The starting design is a helical minibinder of 69 residues, set against a Cro/C1-type HTH DNA-binding domain-containing protein from Selenomonas ruminantium. Every structure and binding outcome here comes from computation, and none has been measured in an experiment.

Target sequence: MFFKLNSCYTIDGVMELFDVKHTTKGMMGSANLRTRELTERFNMVADSNYSAQAIDYKIKNRKLKAVDFAIICDICGFEMWYRDRATDALLMALPIEKQLKFIMAAKKMTQEELRQIVTERTGKNISRSSISAKITGENVTVMELQVMADILGCDLKVYQRGTKNDGIEAIF

Starting binder sequence: MTEKEIEKVLDKIFDDFIDALNNDTFTAKQIEELKEKYQKKYPGAKEAIKFYLYGVFNIYKKLMGIQDQ

Modelled complex:
Amino acid sequence: MFFKLNSCYTIDGVMELFDVKHTTKGMMGSANLRTRELTERFNMVADSNYSAQAIDYKIKNRKLKAVDFAIICDICGFEMWYRDRATDALLMALPIEKQLKFIMAAKKMTQEELRQIVTERTGKNISRSSISAKITGENVTVMELQVMADILGCDLKVYQRGTKNDGIEAIF
Amino acid sequence: MTEKEIEKVLDKIFDDFIDALNNDTFTAKQIEELKEKYQKKYPGAKEAIKFYLYGVFNIYKKLMGIQDQ
Repeated sequence: MFFKLNSCYTIDGVMELFDVKHTTKGMMGSANLRTRELTERFNMVADSNYSAQAIDYKIKNRKLKAVDFAIICDICGFEMWYRDRATDALLMALPIEKQLKFIMAAKKMTQEELRQIVTERTGKNISRSSISAKITGENVTVMELQVMADILGCDLKVYQRGTKNDGIEAIF
Repeated sequence: MTEKEIEKVLDKIFDDFIDALNNDTFTAKQIEELKEKYQKKYPGAKEAIKFYLYGVFNIYKKLMGIQDQ
């Protein structure tokens, strides 16, 4: 029996939180990239100097930042999108801040309401400054972004570039 | 106007759009009012302003399941 954020009781309610490690490995396989090659490209894009072991740790760890995951997606030829569960509308997930603010405003979700629900679901007391920083996209993890999307009635999805289902344009 | 200058205008428009959504449901009339306001202030960005606002409004309508009227 499953309980969902948009429903307190339905057994068929399903949260579509993807496994970050499994998804990343799938994207790498599709792009024919090993961790070493991914790391080289990541360092060029991010102007960083991580070892392959450090990148592998980021992929395996629930603390992978959404901005780092977005770089990995881009390297592998994929894009992050939101899919609204009620309307099937697709929105690009980037840039994180503008897209979150748009969805929150459209759905009448205040920052304080989001903070309270995230706190309840994660079991961690999230301060007002902390939720504000996560909404900017700079310090939000992929897992947290997925939780926030779910609260907003959306699923965070990863699609291979050039295989868009509906051709929905990003909000800038 | 440069691309960077246009981007800053569009950022201002986005903020106004978000403020309007937070206060009420956004209508086609409000989109036209925002378009005219910014086109008058920034005539060098006239087409960019139009395409941006119509695009954002279309996405809003799809997200909320609203049909054109």

The binder lays its first and third helices against a target helix and the neighboring strands and loops. From helix 1, F14, F17, I18 and L21 cover the target's F102, A105 and A106, while D11 forms a salt bridge with target K98. From helix 3, I59, Y60 and L63 also meet target F102, M64 rests on target A106, and Y52 lies against target F172. Binder K62 and L63 make backbone hydrogen bonds to target T87. Each round mutates the best design so far, called the current lead, and is compared with it.

Round 1 changes K to E at position 12, and predicted binding is essentially unchanged. Neither side chain at this helix 1 position keeps a contact with the target, which probably explains why the charge reversal matters so little. Binder I59 loses its contact with target I171 at no evident cost. The starting design remains the lead.

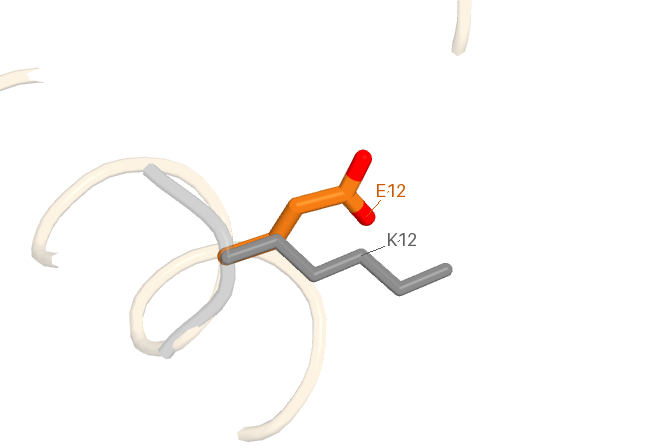
K to E at position 12, with no target residue near enough to draw; close-ups show the old side chain in gray, the new one in orange and target residues in blue. The close-ups each come from a single predicted structure, whose polar contacts are dashed; the description keeps to bonds found in a majority of the models.

In round 2, L to G at position 63 is predicted to weaken binding greatly. The helix 3 leucine sits against target D84 and F102, and with glycine the binder has no reliable placement. Glycine removes the nonpolar side chain and favors helices poorly, and either effect could be responsible. The leucine stays.

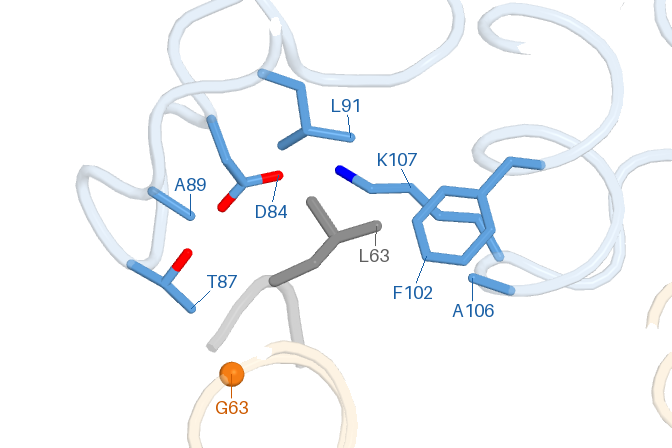
L to G at position 63, overlaid on the earlier pose, with target D84, T87, F102 and A106 among the residues drawn.

Round 3 makes F to E at position 51, which is predicted to strengthen binding. Neither residue at this helix 3 position steadily touches the target, although the adjacent binder Y52 gains a hydrogen bond to the backbone of target F172. The effect may be indirect, perhaps through how the helix settles. This variant becomes the current lead.

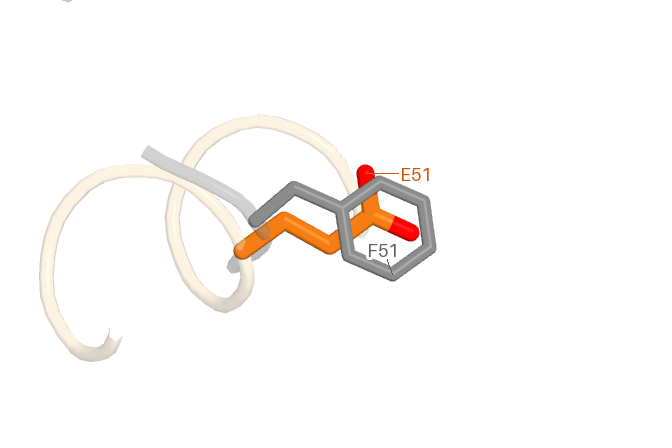
F to E at position 51, with no target residue close enough to show.

Round 4 combines F to K at position 17, I to Y at position 18, D to K at position 24 and L to I at position 63. Together they are predicted to weaken binding severely, and no dependable pose emerges. In the lead, the three nonpolar residues all touch target F102, and the loop residue D24 pairs with target K108. The set brings charge and extra bulk to a greasy patch and replaces an attraction with a possible repulsion. No single mutation can be blamed, and none is kept.

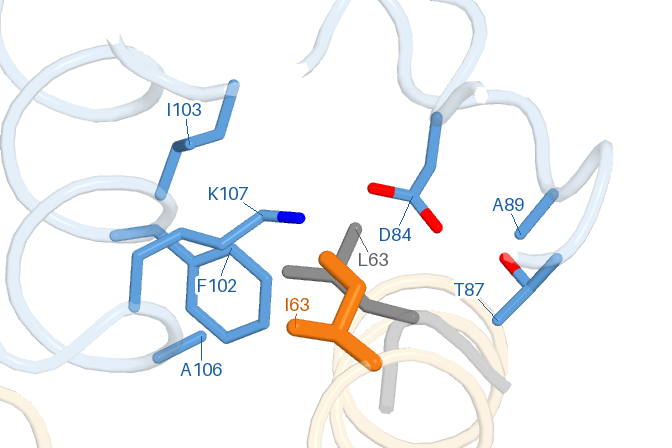
L to I at position 63, one of this round's mutations, near target D84, T87, F102 and I103.

Round 5 tries D to W at position 11, and a large weakening of binding is predicted. The helix 1 aspartate forms a salt bridge with target K98. Tryptophan instead lies against target P95, K98 and F172, while binder Y52 loses its hydrogen bond and binder L63 loses touch with target I103. The added surface apparently cannot repay the lost charge pair and the rearrangement, so D11 is retained.

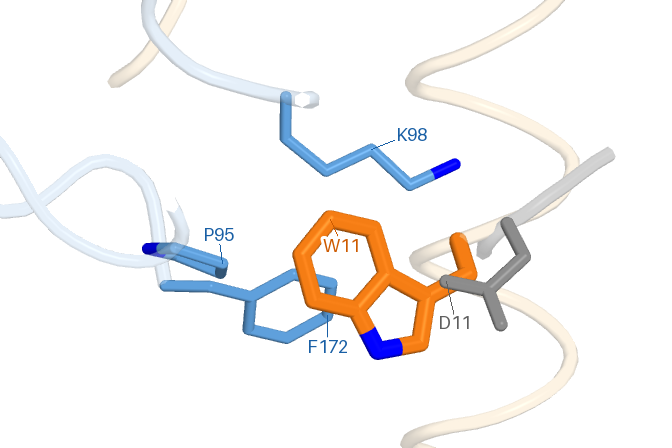
D to W at position 11, beside target P95, K98 and F172.

With Y to Q at position 52, round 6 is predicted to weaken binding sharply. The helix 3 tyrosine hydrogen-bonds to the backbone of target F172, whereas glutamine bonds to target Q99 in a shifted pose. Binder F14, I18 and I59 each lose a nonpolar contact. Binder E3 gains a salt bridge with target R161 but also approaches the like charges of target D74 and E79. The tyrosine may help fix the binder's orientation, and it stays.

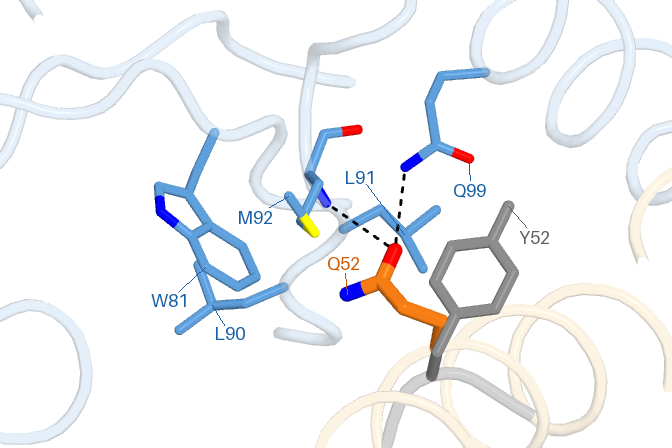
Y to Q at position 52, with the old binder laid onto the new pose near target W81, L91, M92 and Q99.

Round 7 changes F to H at position 14, and binding is predicted to become much weaker. On helix 1, phenylalanine reaches target K98, F102 and I171. Histidine keeps only K98, adding a hydrogen bond to its backbone, and binder D15 gains a salt bridge with the same lysine. Binder I18, Y52 and L63 each lose an interaction. New polar bonds seem a poor exchange for a nonpolar ring here, and the lead is unchanged.

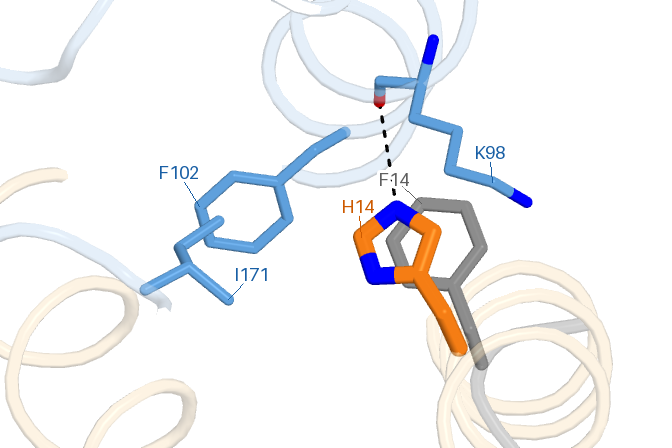
F to H at position 14, with target K98, F102 and I171.

Round 8 returns to helix 3 with L to E at position 63, which is predicted to weaken binding drastically. In the current lead, the leucine touches target D84, F102 and I103. With glutamate the complex cannot be modelled with confidence, plausibly because a negative charge is unwelcome between nonpolar groups and an aspartate. The mutation is dropped.

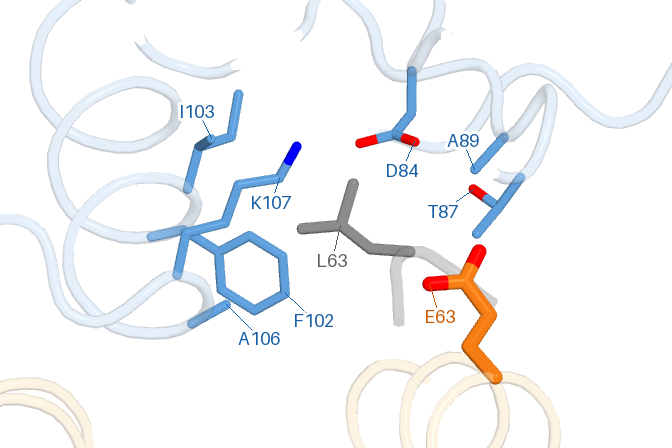
L to E at position 63, superposed on the earlier pose, near target D84, T87, F102 and I103.

In round 9, L to R at position 21 is predicted to weaken binding by a wide margin. This helix 1 leucine covers target A105 and A106 and makes a backbone hydrogen bond to target K108. The arginine variant finds no convincing pose. Two alanines offer little to a long, charged side chain, and the nearby lysine may repel it. L21 remains.

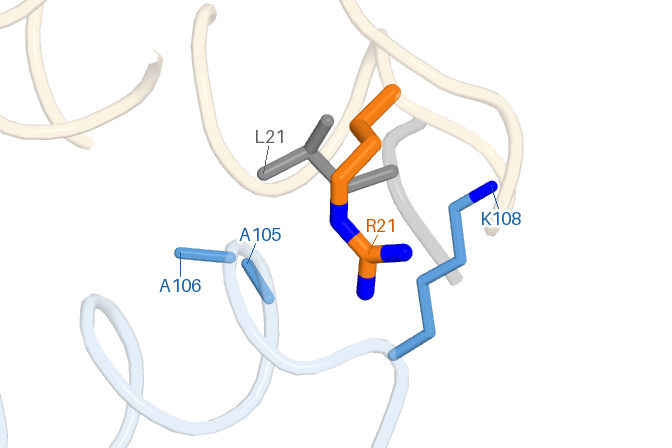
L to R at position 21, next to target A105, A106 and K108.

Round 10 makes N to F at position 22 and leaves predicted binding about where it was. The helix 1 asparagine only grazes target A105 and K108, while phenylalanine spreads over both as well as target M104, M109 and T110. The contacts do not explain why this brings no gain, a reminder that more contact need not mean a better design. The lead keeps its asparagine.

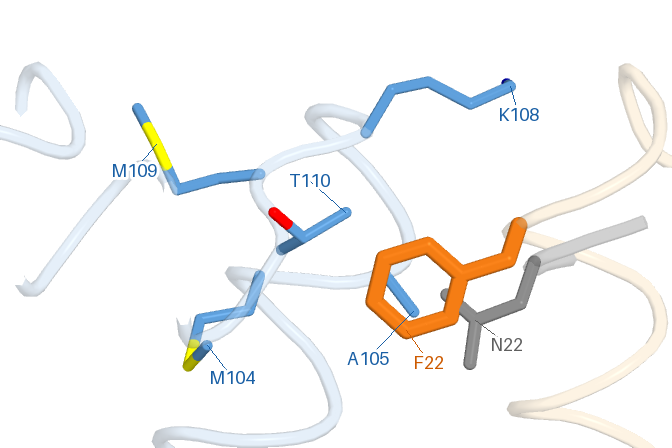
N to F at position 22, against target M104, A105, K108, M109 and T110.

Round 11, M to F at position 64, is predicted to weaken binding substantially. The helix 3 methionine rests on target A106, and the phenylalanine variant has no well-defined pose. Both residues are nonpolar, so shape is the likely issue: a flexible chain can fit where a rigid ring cannot. Methionine is kept.

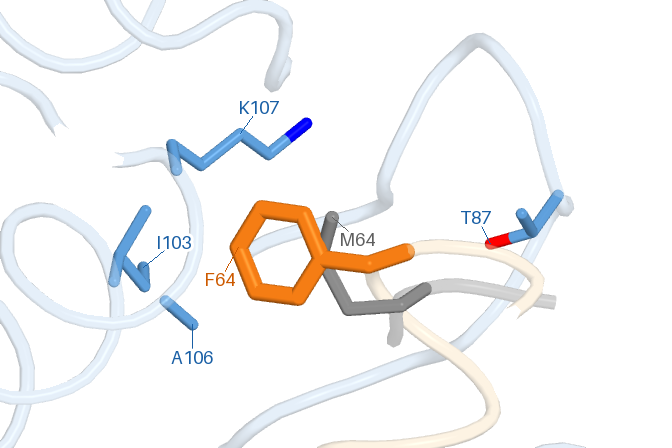
M to F at position 64, near target T87, I103, A106 and K107.

Round 12 changes F to M at position 17 and is predicted to strengthen binding. The helix 1 phenylalanine touches target F102, but methionine has no lasting target contact. Binder F14 also loses target I171, binder I18 loses target F102, and binder Y52 loses its hydrogen bond. These losses cannot explain the gain, though a slimmer side chain might let the helices sit more comfortably. M17 is carried forward in the new lead.

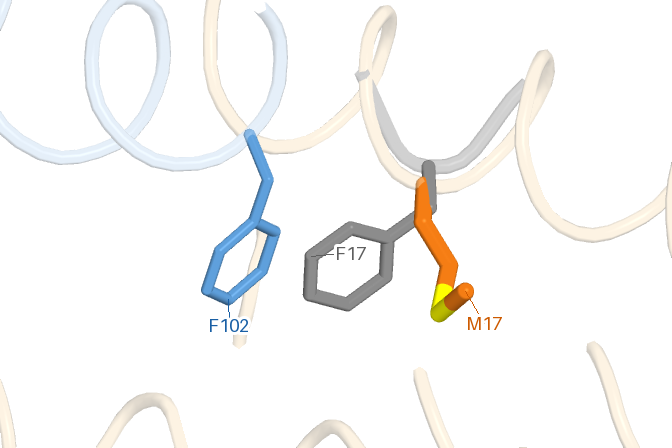
F to M at position 17, with target F102.

For round 13, Y to N at position 60, the prediction is weaker binding. The helix 3 tyrosine lies on target F102 and A106, and the short, polar asparagine holds neither. The pose shifts: binder I18 and F26 meet target F102, and binder V56 leaves it and makes a backbone hydrogen bond with target M92. Binder I18 and I59 lose target A105 and L91, respectively. The ring seems to help hold the original arrangement, and it is retained.

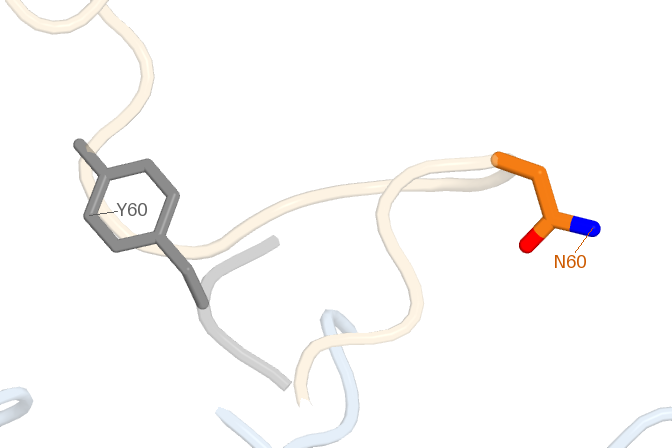
Y to N at position 60, with the old binder laid onto the new pose and no target residue within drawing range.

Round 14 tries L to Y at position 63, which is predicted to weaken binding heavily. The leucine now touches target D84 and L91. Tyrosine keeps D84 and the backbone bond to target T87, but trades L91 for target I103, K107 and C154. Binder Y52 and I59 gain contacts with target I171 and I168, respectively. Taken with glycine and glutamate, this suggests a site particular about both size and polarity. The lead stands.

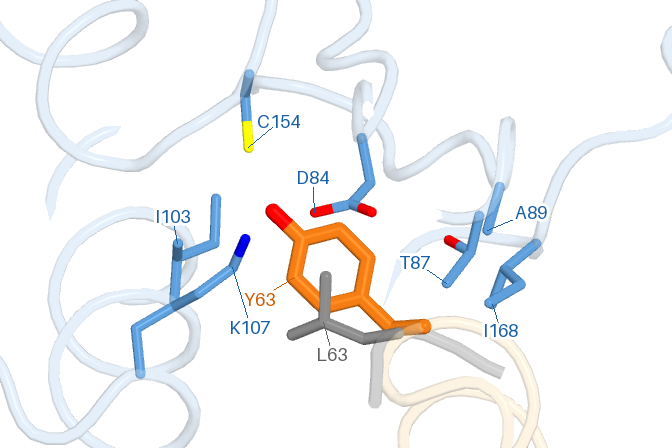
L to Y at position 63, with target D84, T87, I103, K107 and C154 among the residues shown.

Round 15 combines K to E at position 12, D to E at position 19, N to Y at position 22 and V to T at position 56. The set is predicted to strengthen binding. Positions 12 and 19 of helix 1 have no steady target contact before or after, and the helix 3 threonine touches target F102 as valine did. Where asparagine made only glancing contact, Y22 lies along target M104, A105 and K108 and hydrogen-bonds to the backbone of target M109. Binder I18 gains target K101, while binder L63 loses target L91. The new hydrogen bond, which phenylalanine's side chain could not make, is a tempting explanation, but no variant isolates it. All four mutations are kept.

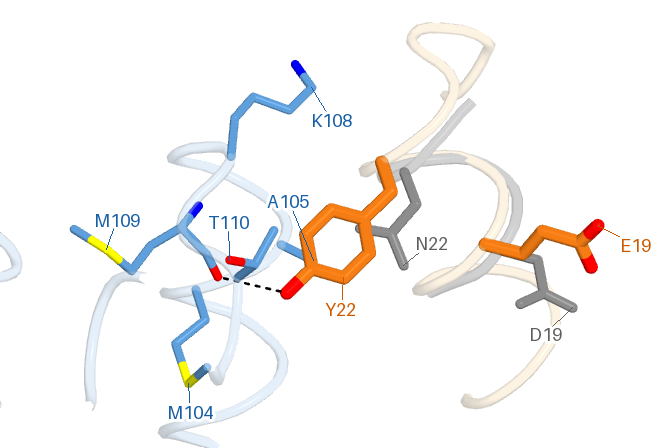
N to Y at position 22 and D to E at position 19, with target M104, A105, K108, M109 and T110.

This last lead is the best design overall. It carries E12, M17, E19, Y22, E51 and T56, has a confidently modelled interface, and is predicted to bind far more strongly than the start.

Final binder sequence: MTEKEIEKVLDEIFDDMIEALYNDTFTAKQIEELKEKYQKKYPGAKEAIKEYLYGTFNIYKKLMGIQDQ

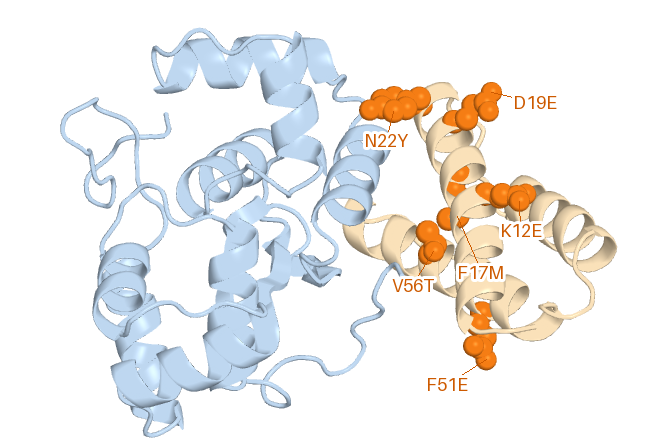
The whole final complex, with the target in pale blue, the binder in pale orange and side chains that differ from the start as orange spheres.

For this target, the predictions favor nonpolar cover over its F102, A105 and A106, with polar interactions around the rim. On the binder, that means phenylalanine at 14, leucine at 21 and 63, tyrosine at 52 and 60, and flexible methionine at 64. I18 and I59 complete the packing, although neither is tested alone. Binder D11 and D24 pair with target K98 and K108, and backbone hydrogen bonds hold helix 3 to target T87. Methionine is preferred to phenylalanine at binder position 17, and glutamate to phenylalanine at 51, while Y22 is supported only as part of a group.

The predictions disfavor charge at binder positions 21 and 63, glycine at 63, smaller polar replacements at 14, 52 and 60, and bulky rings at 11, 63 and 64. Here, a side chain's fit appears to count for more than how much of the target it touches.